Designing a minibinder against a Spiroplasma tyrosine specific protein phosphatases domain-containing protein

Target sequence: MPRKLVIDNLAVGNQFLIPVDIENKVIISDVYFNLLCYDRTAIARKKGYLLWEHKIILKLFDYYNIDNISKITIIAGLKFLNEKVKTETTYLACYDGISQSSALAFIYLVANKVIPLLPFEEAIVYFLTNYYSLMKLNQGIYDFLKQHYPYTTLNELAQAKWKDFHG

Starting binder sequence: KKIKEEDFNEEEKEELELQKELVRQLFQREENVTFKRALDVLNEVLPKDEKEREKFKEALKKWFKKEKKKVKKERKKKQ

The predicted pose of the binder on its target:
């Protein structure tokens, strides 16, 4: 299936099915990152993310080992979602829409208390049942999600202004 | 005047190869990829300037025709 609406303003899917009328895009892709990392129209060009007003490109964080997963990249994604999803439509994508994009959607829904505070494994099941059944996580992403659950610290770091957001 | 890949500097050649990689990824996911569909996917990464955009589109169109033929042959071998 091409894409799925997770909540009213947030859809998750693969990078090839960006809706025509979507207001904002979050794309997790090294190919997009490498194509756009020198684009001078970007508001910010950082090691783990490239920012525009209505688009953010994130480097891949699909690593088997948690130590290779960029915390700052994920916080940048969470920050962008926090700014957009409440009032504007947003499409959150990775290559296949199964792992990285769904993991970031899960972080967003937990951090914003859309998913009730449950034990971690129950929160995962709740997300799969009620919001996005396609999520599959490699060990590194799973360990990251478990270690930082319920993402209060990540969300606090995401409150900084973009100018003050340390990479 | 026709646009050829020789008219690209080294940075532009690298950019073109990455654009081709996105289209190859699209072929892996969809059975009947048109050039219009490929351009829709590339919309976020093609140059904003119309002259530069057309330069890349012409090079991509020539490559796309060859790539589509290659993909069809590879799919027949797997049947």
């Amino acid at each position: 299936m091409p894409r799925k609406l997770v909540i009213d303003n947030l859809a998750v899917g693969n990078q090839f099915l960006i809706p025509v009328d979507i207001e904002n895009k979050v794309i997790i892709s090294d190919v997009y990152f490498n194509l756009l990392c020198y684009d001078r129209t970007a508001i910010a060009r950082k090691k783990g993310y490239l920012l525009w007003e209505h688009k953010i490109i994130l480097k891949l964080f699909d690593y088997y080992n948690i130590d290779n997963i960029s915390k700052i990249t994920i916080i940048a994604g969470l920050k962008f979602l926090n700014e957009k999803v409440k009032t504007e439509t947003t499409y959150l994508a990775c290559y296949d829409g199964i792992s990285q994009s769904s993991a970031l959607a899960f972080i967003y829904l937990v951090a914003n208390k859309v998913i009730p505070l449950l034990p971690f494994e129950e929160a995962i099941v709740y997300f799969l049942t009620n919001y996005y059944s396609l999520m599959k996580l490699n060990q590194g992403i799973y360990d990251f999600l478990k270690q930082h659950y319920p993402y209060t610290t990540l969300n606090e770091l995401a409150q900084a202004k973009w100018k003050d957001f340390h990479g | 005047k026709k646009i050829k890949e020789e008219d690209f500097n080294e940075e532009e050649k690298e950019e073109l190869e990455l654009q081709k990689e996105l289209v190859r990824q699209l072929f892996q996911r969809e059975e009947n990829v048109t050039f219009k569909r490929a351009l829709d996917v590339l919309n976020e990464v093609l140059p904003k300037d119309e002259k530069e955009r057309e330069k890349f589109k012409e090079a991509l169109k020539k490559w796309f025709k060859k790539e589509k033929k290659k993909v069809k042959k590879e799919r027949k071998k797997k049947q």

All structures and outcomes here are computed predictions, and none has been tested in the laboratory.

1. What happens when the binder's Val45, in its second helix, goes to Leu? Prediction: affinity is higher. Both side chains rest against the target's Tyr32, Leu35 and Leu36, so leucine's extra carbon probably fills this hydrophobic helical surface more completely. Leu45 is carried forward into the template, the best design so far, on which each new round is built.

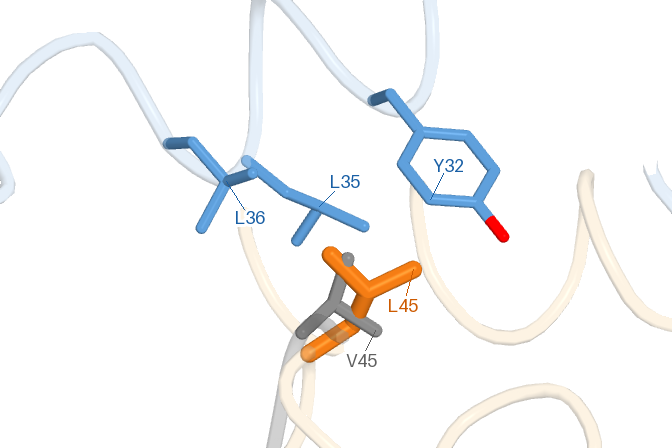
Val45 to Leu beside target Tyr32, Leu35 and Leu36, with the old side chain gray, the new one orange and target residues blue. These views use one predicted model apiece and draw its polar contacts as dashes; only those that persist from model to model count as bonds in the text.

2. How does the template respond to Gln19 to Phe in the first helix, with Val41 to Ile and Glu44 to Lys in the second? Prediction: affinity is much lower, and the binder cannot be placed reliably. In the template, Gln19 touches the target's Leu35, Val41 touches its Phe16, and Glu44 forms salt bridges with its Lys25 and Lys55. A lysine facing those lysines could be repelled, though the three replacements cannot be judged separately.

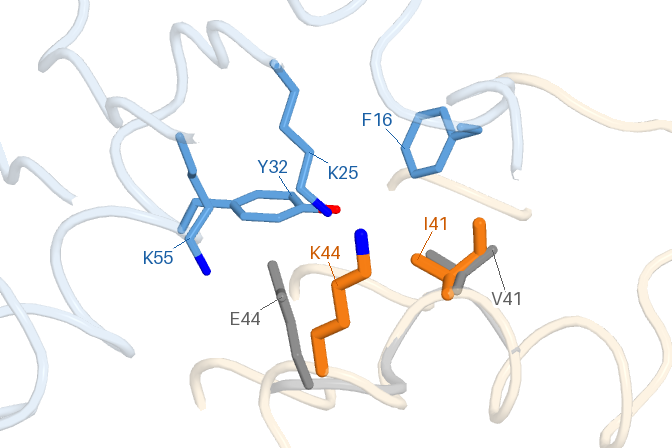
Glu44 to Lys and Val41 to Ile, overlaid on the template's pose, with target Phe16, Lys25, Tyr32 and Lys55.

3. What does Glu15 to Arg, in the binder's first helix, do? Prediction: affinity is about the same. Glutamate only grazes the target's Leu35, whereas the longer arginine lies against it. The closer contact brings no clear gain, and the template keeps Glu15.

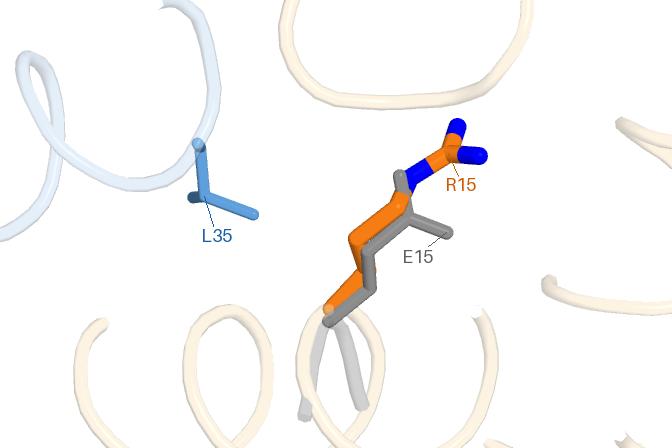
Glu15 to Arg next to target Leu35.

4. What follows from making Leu26 to Ser, Gln28 to Ile and Glu44 to Ala together? Prediction: affinity is far lower, with no dependable binding mode. Serine offers little to replace Leu26's hydrophobic contact with the target's Phe16. Isoleucine cannot make Gln28's hydrogen bond to the target's Tyr95, and alanine cannot form Glu44's salt bridges. Any of these could contribute, and none is kept.

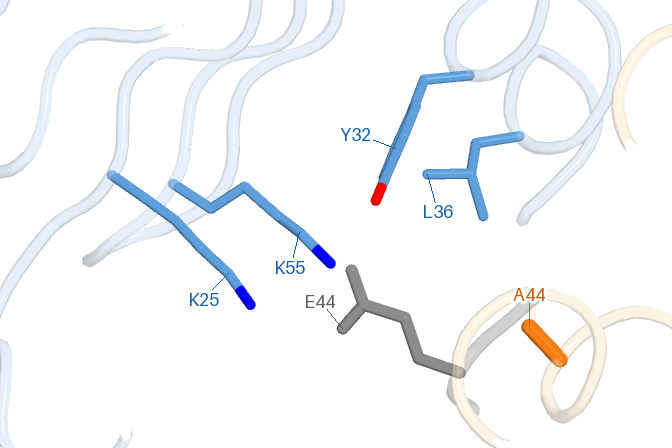
Glu44 to Ala, overlaid on the template's pose, with target Lys25, Tyr32, Leu36 and Lys55.

5. How does Gln28 to Glu, in the first helix, fare? Prediction: affinity is essentially unchanged. Glutamate hydrogen bonds to Tyr95, on a target loop, just as glutamine does. Either can accept a bond from a tyrosine hydroxyl, which may be why the charge matters little. Gln28 stays.

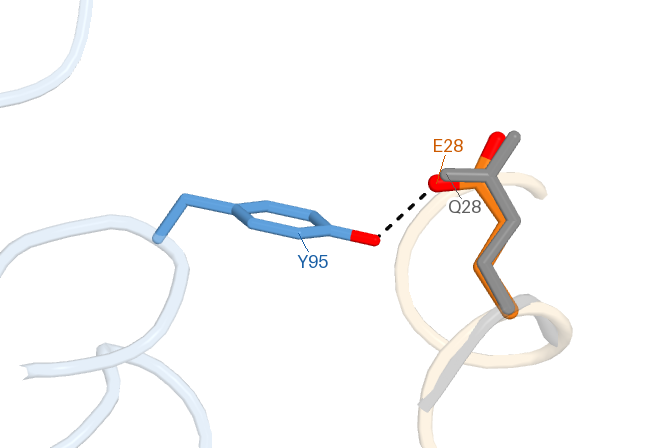
Gln28 to Glu with target Tyr95.

6. What is the effect of Leu26 to Tyr, also in the first helix? Prediction: affinity is much lower. Tyrosine still touches the target's Phe16, but the binder's Arg37 loses its hydrogen bond to the backbone of that residue. The bulkier ring may disturb the fit around this loop. The template retains Leu26.

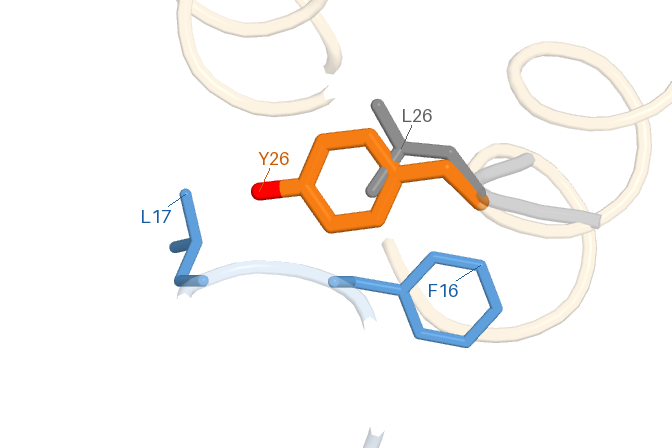
Leu26 to Tyr near target Phe16 and Leu17.

7. Where does Glu44 to Arg lead on its own? Prediction: to far lower affinity and an uncertain placement of the binder. The acid that pairs with Lys25 and Lys55 on the target's strands becomes a positive group, probably turning attraction into repulsion. This single replacement suggests that the charge reversal in round 2 could have been enough to explain that result. Glu44 remains.

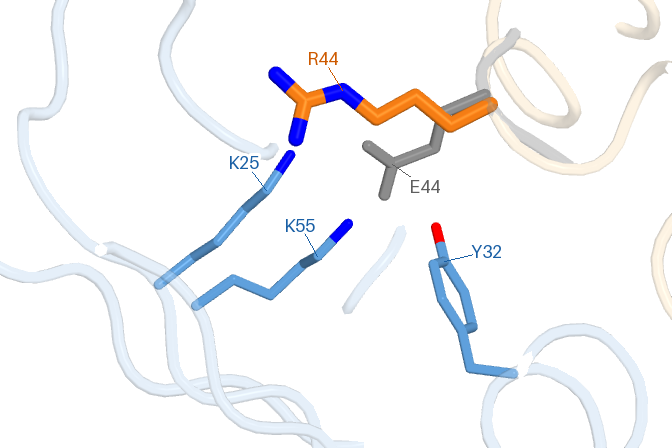
Glu44 to Arg, overlaid on the template's pose, with target Lys25, Tyr32 and Lys55.

8. What comes of Glu21 to Asn, in the first helix? Prediction: affinity is much lower. Glutamate just brushes the target's Val31, and asparagine makes no lasting contact, while the binder's Lys48 gains a salt bridge with the target's Asp39. These contacts do not explain so large a drop. Asparagine's weak preference for helices is one possible cause, and it is not adopted.

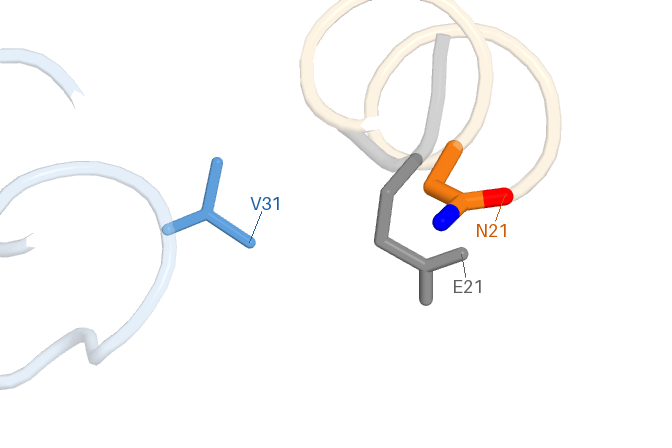
Glu21 to Asn near target Val31.

9. How do Glu21 to Ala, Leu22 to Met and Arg29 to Gln, all in the first helix, work together? Prediction: affinity holds roughly level. Ala21 has no stable target contact, so losing Val31 seems an unlikely explanation for round 8. Met22 keeps leucine's contacts with the target's Phe16, Val31 and Tyr32 and also reaches its Gln15. Gln29 gives up the target's Asp96 but stays against Phe16 and Tyr95, adding a hydrogen bond to the latter. The binder's Glu15 also settles against Leu35. Gains and losses may cancel, and the template is unchanged.

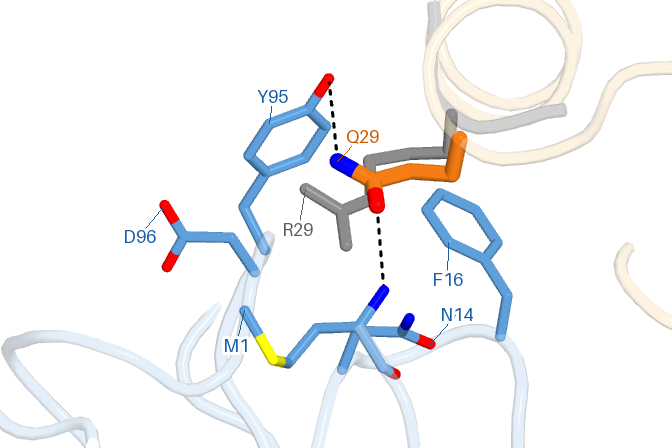
Arg29 to Gln among target Met1, Asn14, Phe16, Tyr95 and Asp96.

10. What if Leu26 to Val, Arg29 to Gln and Glu44 to Asp are combined? Prediction: affinity is far lower, and no trustworthy complex emerges. Gln29 is tolerated in round 9, so suspicion falls on the shortened side chains. Valine may not reach the target's Phe16, and aspartate, though still negative, may fall short of its lysines. Neither is isolated here, and all three replacements are dropped.

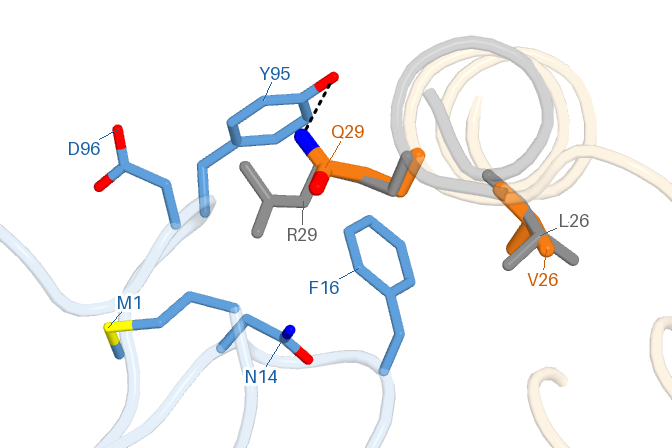
Arg29 to Gln and Leu26 to Val, with target Met1, Asn14, Phe16, Tyr95 and Asp96.

11. What results from Glu15 to Ala, Glu21 to Pro and Glu44 to Arg? Prediction: much lower affinity, with the binder's position unresolved. Glu15 and Glu21 make only faint contact with the target, but Arg44 again removes the salt bridges and causes a large drop by itself in round 7. Proline, which disrupts helices, may add to the damage. The template stands.

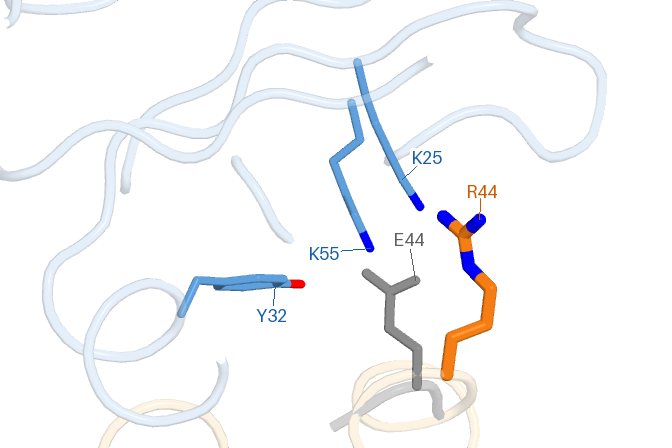
Glu44 to Arg, laid onto the template's pose, beside target Lys25, Tyr32 and Lys55.

12. How does the first helix take Glu15 to Arg, Gln19 to Tyr and Glu21 to Lys? Prediction: affinity is higher. Arg15 lies against the target's Leu35 and hydrogen bonds to its backbone, while Tyr19 takes over glutamine's contact with Leu35 using a broader ring. Lys21 meets the target's Val31 more fully than glutamate does, and the binder's Leu18 now touches Val31 too. Better coverage of this hydrophobic helix is a plausible reason, though no single replacement can claim the gain. All three enter the template.

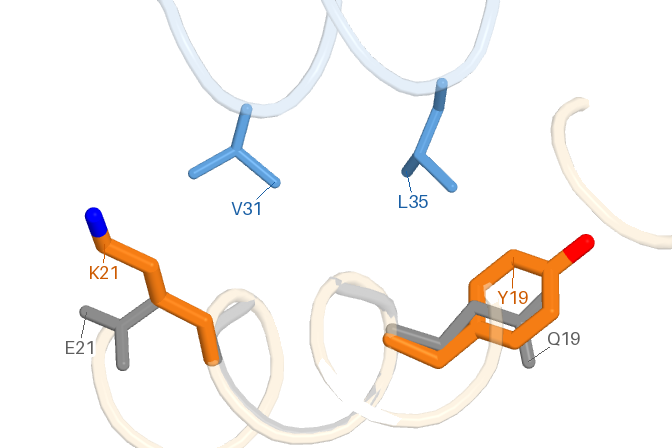
Gln19 to Tyr and Glu21 to Lys, with target Val31 and Leu35.

13. What does Arg37 to Lys, in the second helix, change? Prediction: affinity is much lower. Arginine hydrogen bonds to the backbone of the target's Phe16, whereas lysine finds no consistent partner. The binder's Arg29 picks up the target's Asn14, which evidently does not compensate. Since the charge is conserved, arginine's reach and hydrogen bonding geometry seem to be what matter. The same bond disappears in round 6. Arg37 is retained.

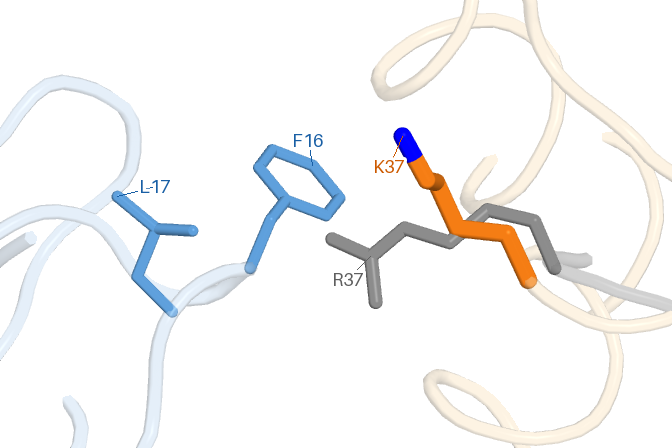
Arg37 to Lys near target Phe16 and Leu17.

14. What happens with Lys21 to Glu, Gln25 to His and Arg29 to Asp in the first helix? Prediction: affinity is far lower, and the binder has no convincing placement. In the template, Lys21 touches the target's Val31, and Gln25 hydrogen bonds to its Gln15 while lying against Phe16 and Tyr95. A rigid histidine may not reproduce that fit, and Asp29 would put a negative charge near the target's Asp96. The causes cannot be separated, and the set is discarded.

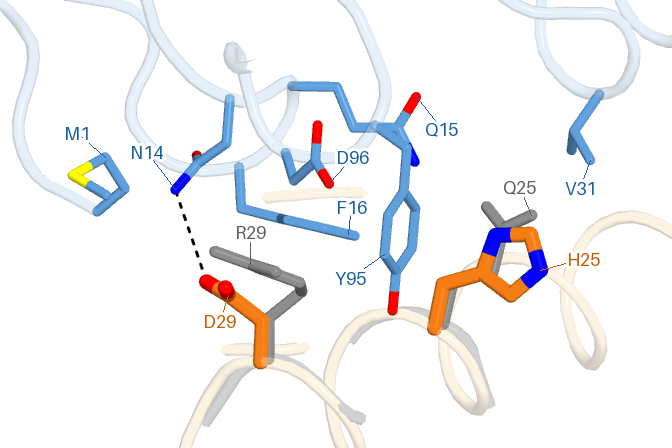
Gln25 to His and Arg29 to Asp, with target Met1, Asn14, Gln15, Phe16, Val31, Tyr95 and Asp96.

15. And Lys21 to Glu alone? Prediction: there is no clear change in affinity. Contact with the target's Val31 becomes marginal again, at little apparent cost. The drop in round 14 therefore probably involves His25, Asp29 or both. The gain in round 12 survives without Lys21, and Arg15 alone makes little difference in round 3, which points to Tyr19, perhaps acting with Arg15. The template keeps Lys21.

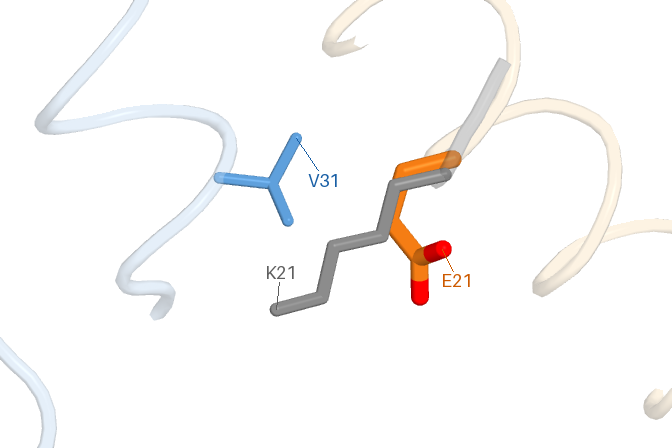
Lys21 to Glu next to target Val31.

16. How do Gln25 to His, Glu44 to Arg and Leu45 to Phe fare as a set? Prediction: affinity is much lower, with no reliable bound arrangement. Arg44 removes the template's salt bridge to the target's Lys25 and could account for the result alone. That hides whether histidine can replace Gln25's bond to the target's Gln15, or whether phenylalanine fits against its Tyr32, Leu35 and Leu36. None is carried forward.

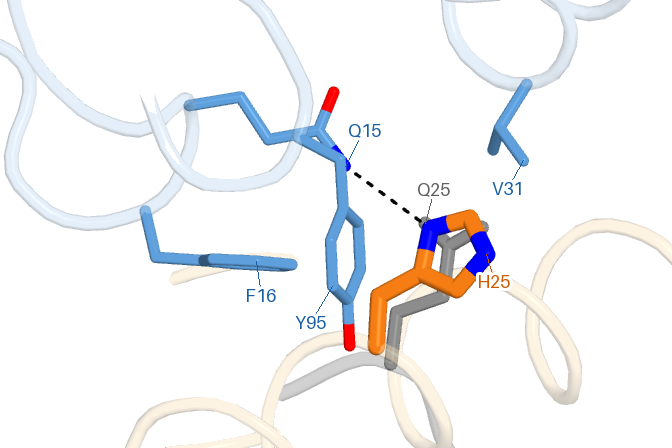
Gln25 to His among target Gln15, Phe16, Val31 and Tyr95.

17. What is the outcome of Leu26 to Gln? Prediction: affinity is lower. Glutamine still touches the target's Phe16, but its polar amide is probably a poorer partner for an aromatic ring than leucine's hydrocarbon. Together with round 6, this suggests that both size and hydrophobicity count here. Leu26 stays.

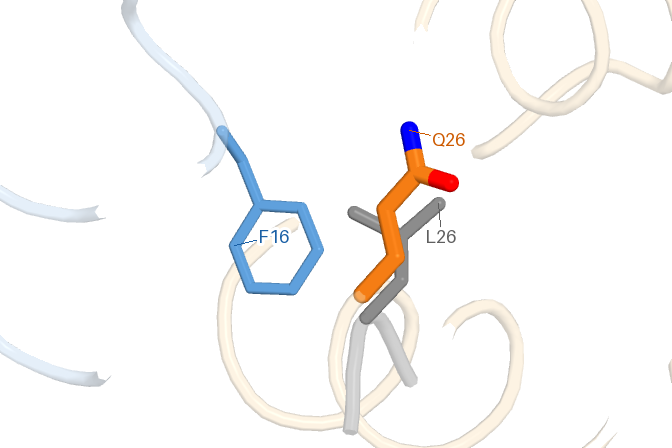
Leu26 to Gln beside target Phe16.

The best design overall is the template from round 12, which carries Glu15 to Arg, Gln19 to Tyr, Glu21 to Lys and Val45 to Leu. Its predicted affinity is much higher than that of the starting design, and its interface is modelled with confidence.

Final binder sequence: KKIKEEDFNEEEKERLELYKKLVRQLFQREENVTFKRALDVLNELLPKDEKEREKFKEALKKWFKKEKKKVKKERKKKQ

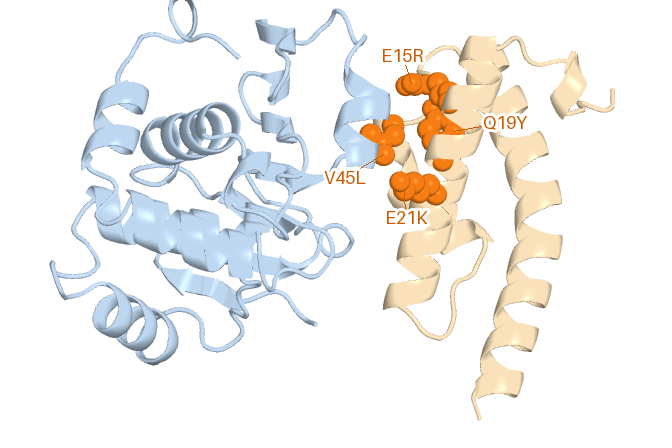
The whole final complex, with the target pale blue, the binder pale orange and side chains that differ from the start as orange spheres.

On the target helix bearing Val31, Tyr32, Leu35 and Leu36, the predictions favor generous hydrophobic coverage. The binder supplies it through Leu18, Leu22, leucine rather than valine at 45, and Tyr19 accompanied by Arg15. Around the target's Phe16, they favor a medium-sized hydrophobic side chain at 26, with Val41 alongside and Arg37 bonding to the loop's backbone. Gln25, Gln28 and Arg29 meet the target's Tyr95, with Gln25 also bonding to its Gln15, and either glutamine or glutamate serves at 28. Opposite the target's Lys25, they favor glutamate at 44: every variant that changes it loses a reliable placement, though only arginine is tried alone.

The predictions argue against a positive charge at binder position 44, lysine at 37, tyrosine or glutamine at 26, and asparagine at 21, a position that otherwise accepts either charge. Proline at 21, histidine at 25 and aspartate at 29 also call for caution, but the evidence against them comes only from combined replacements.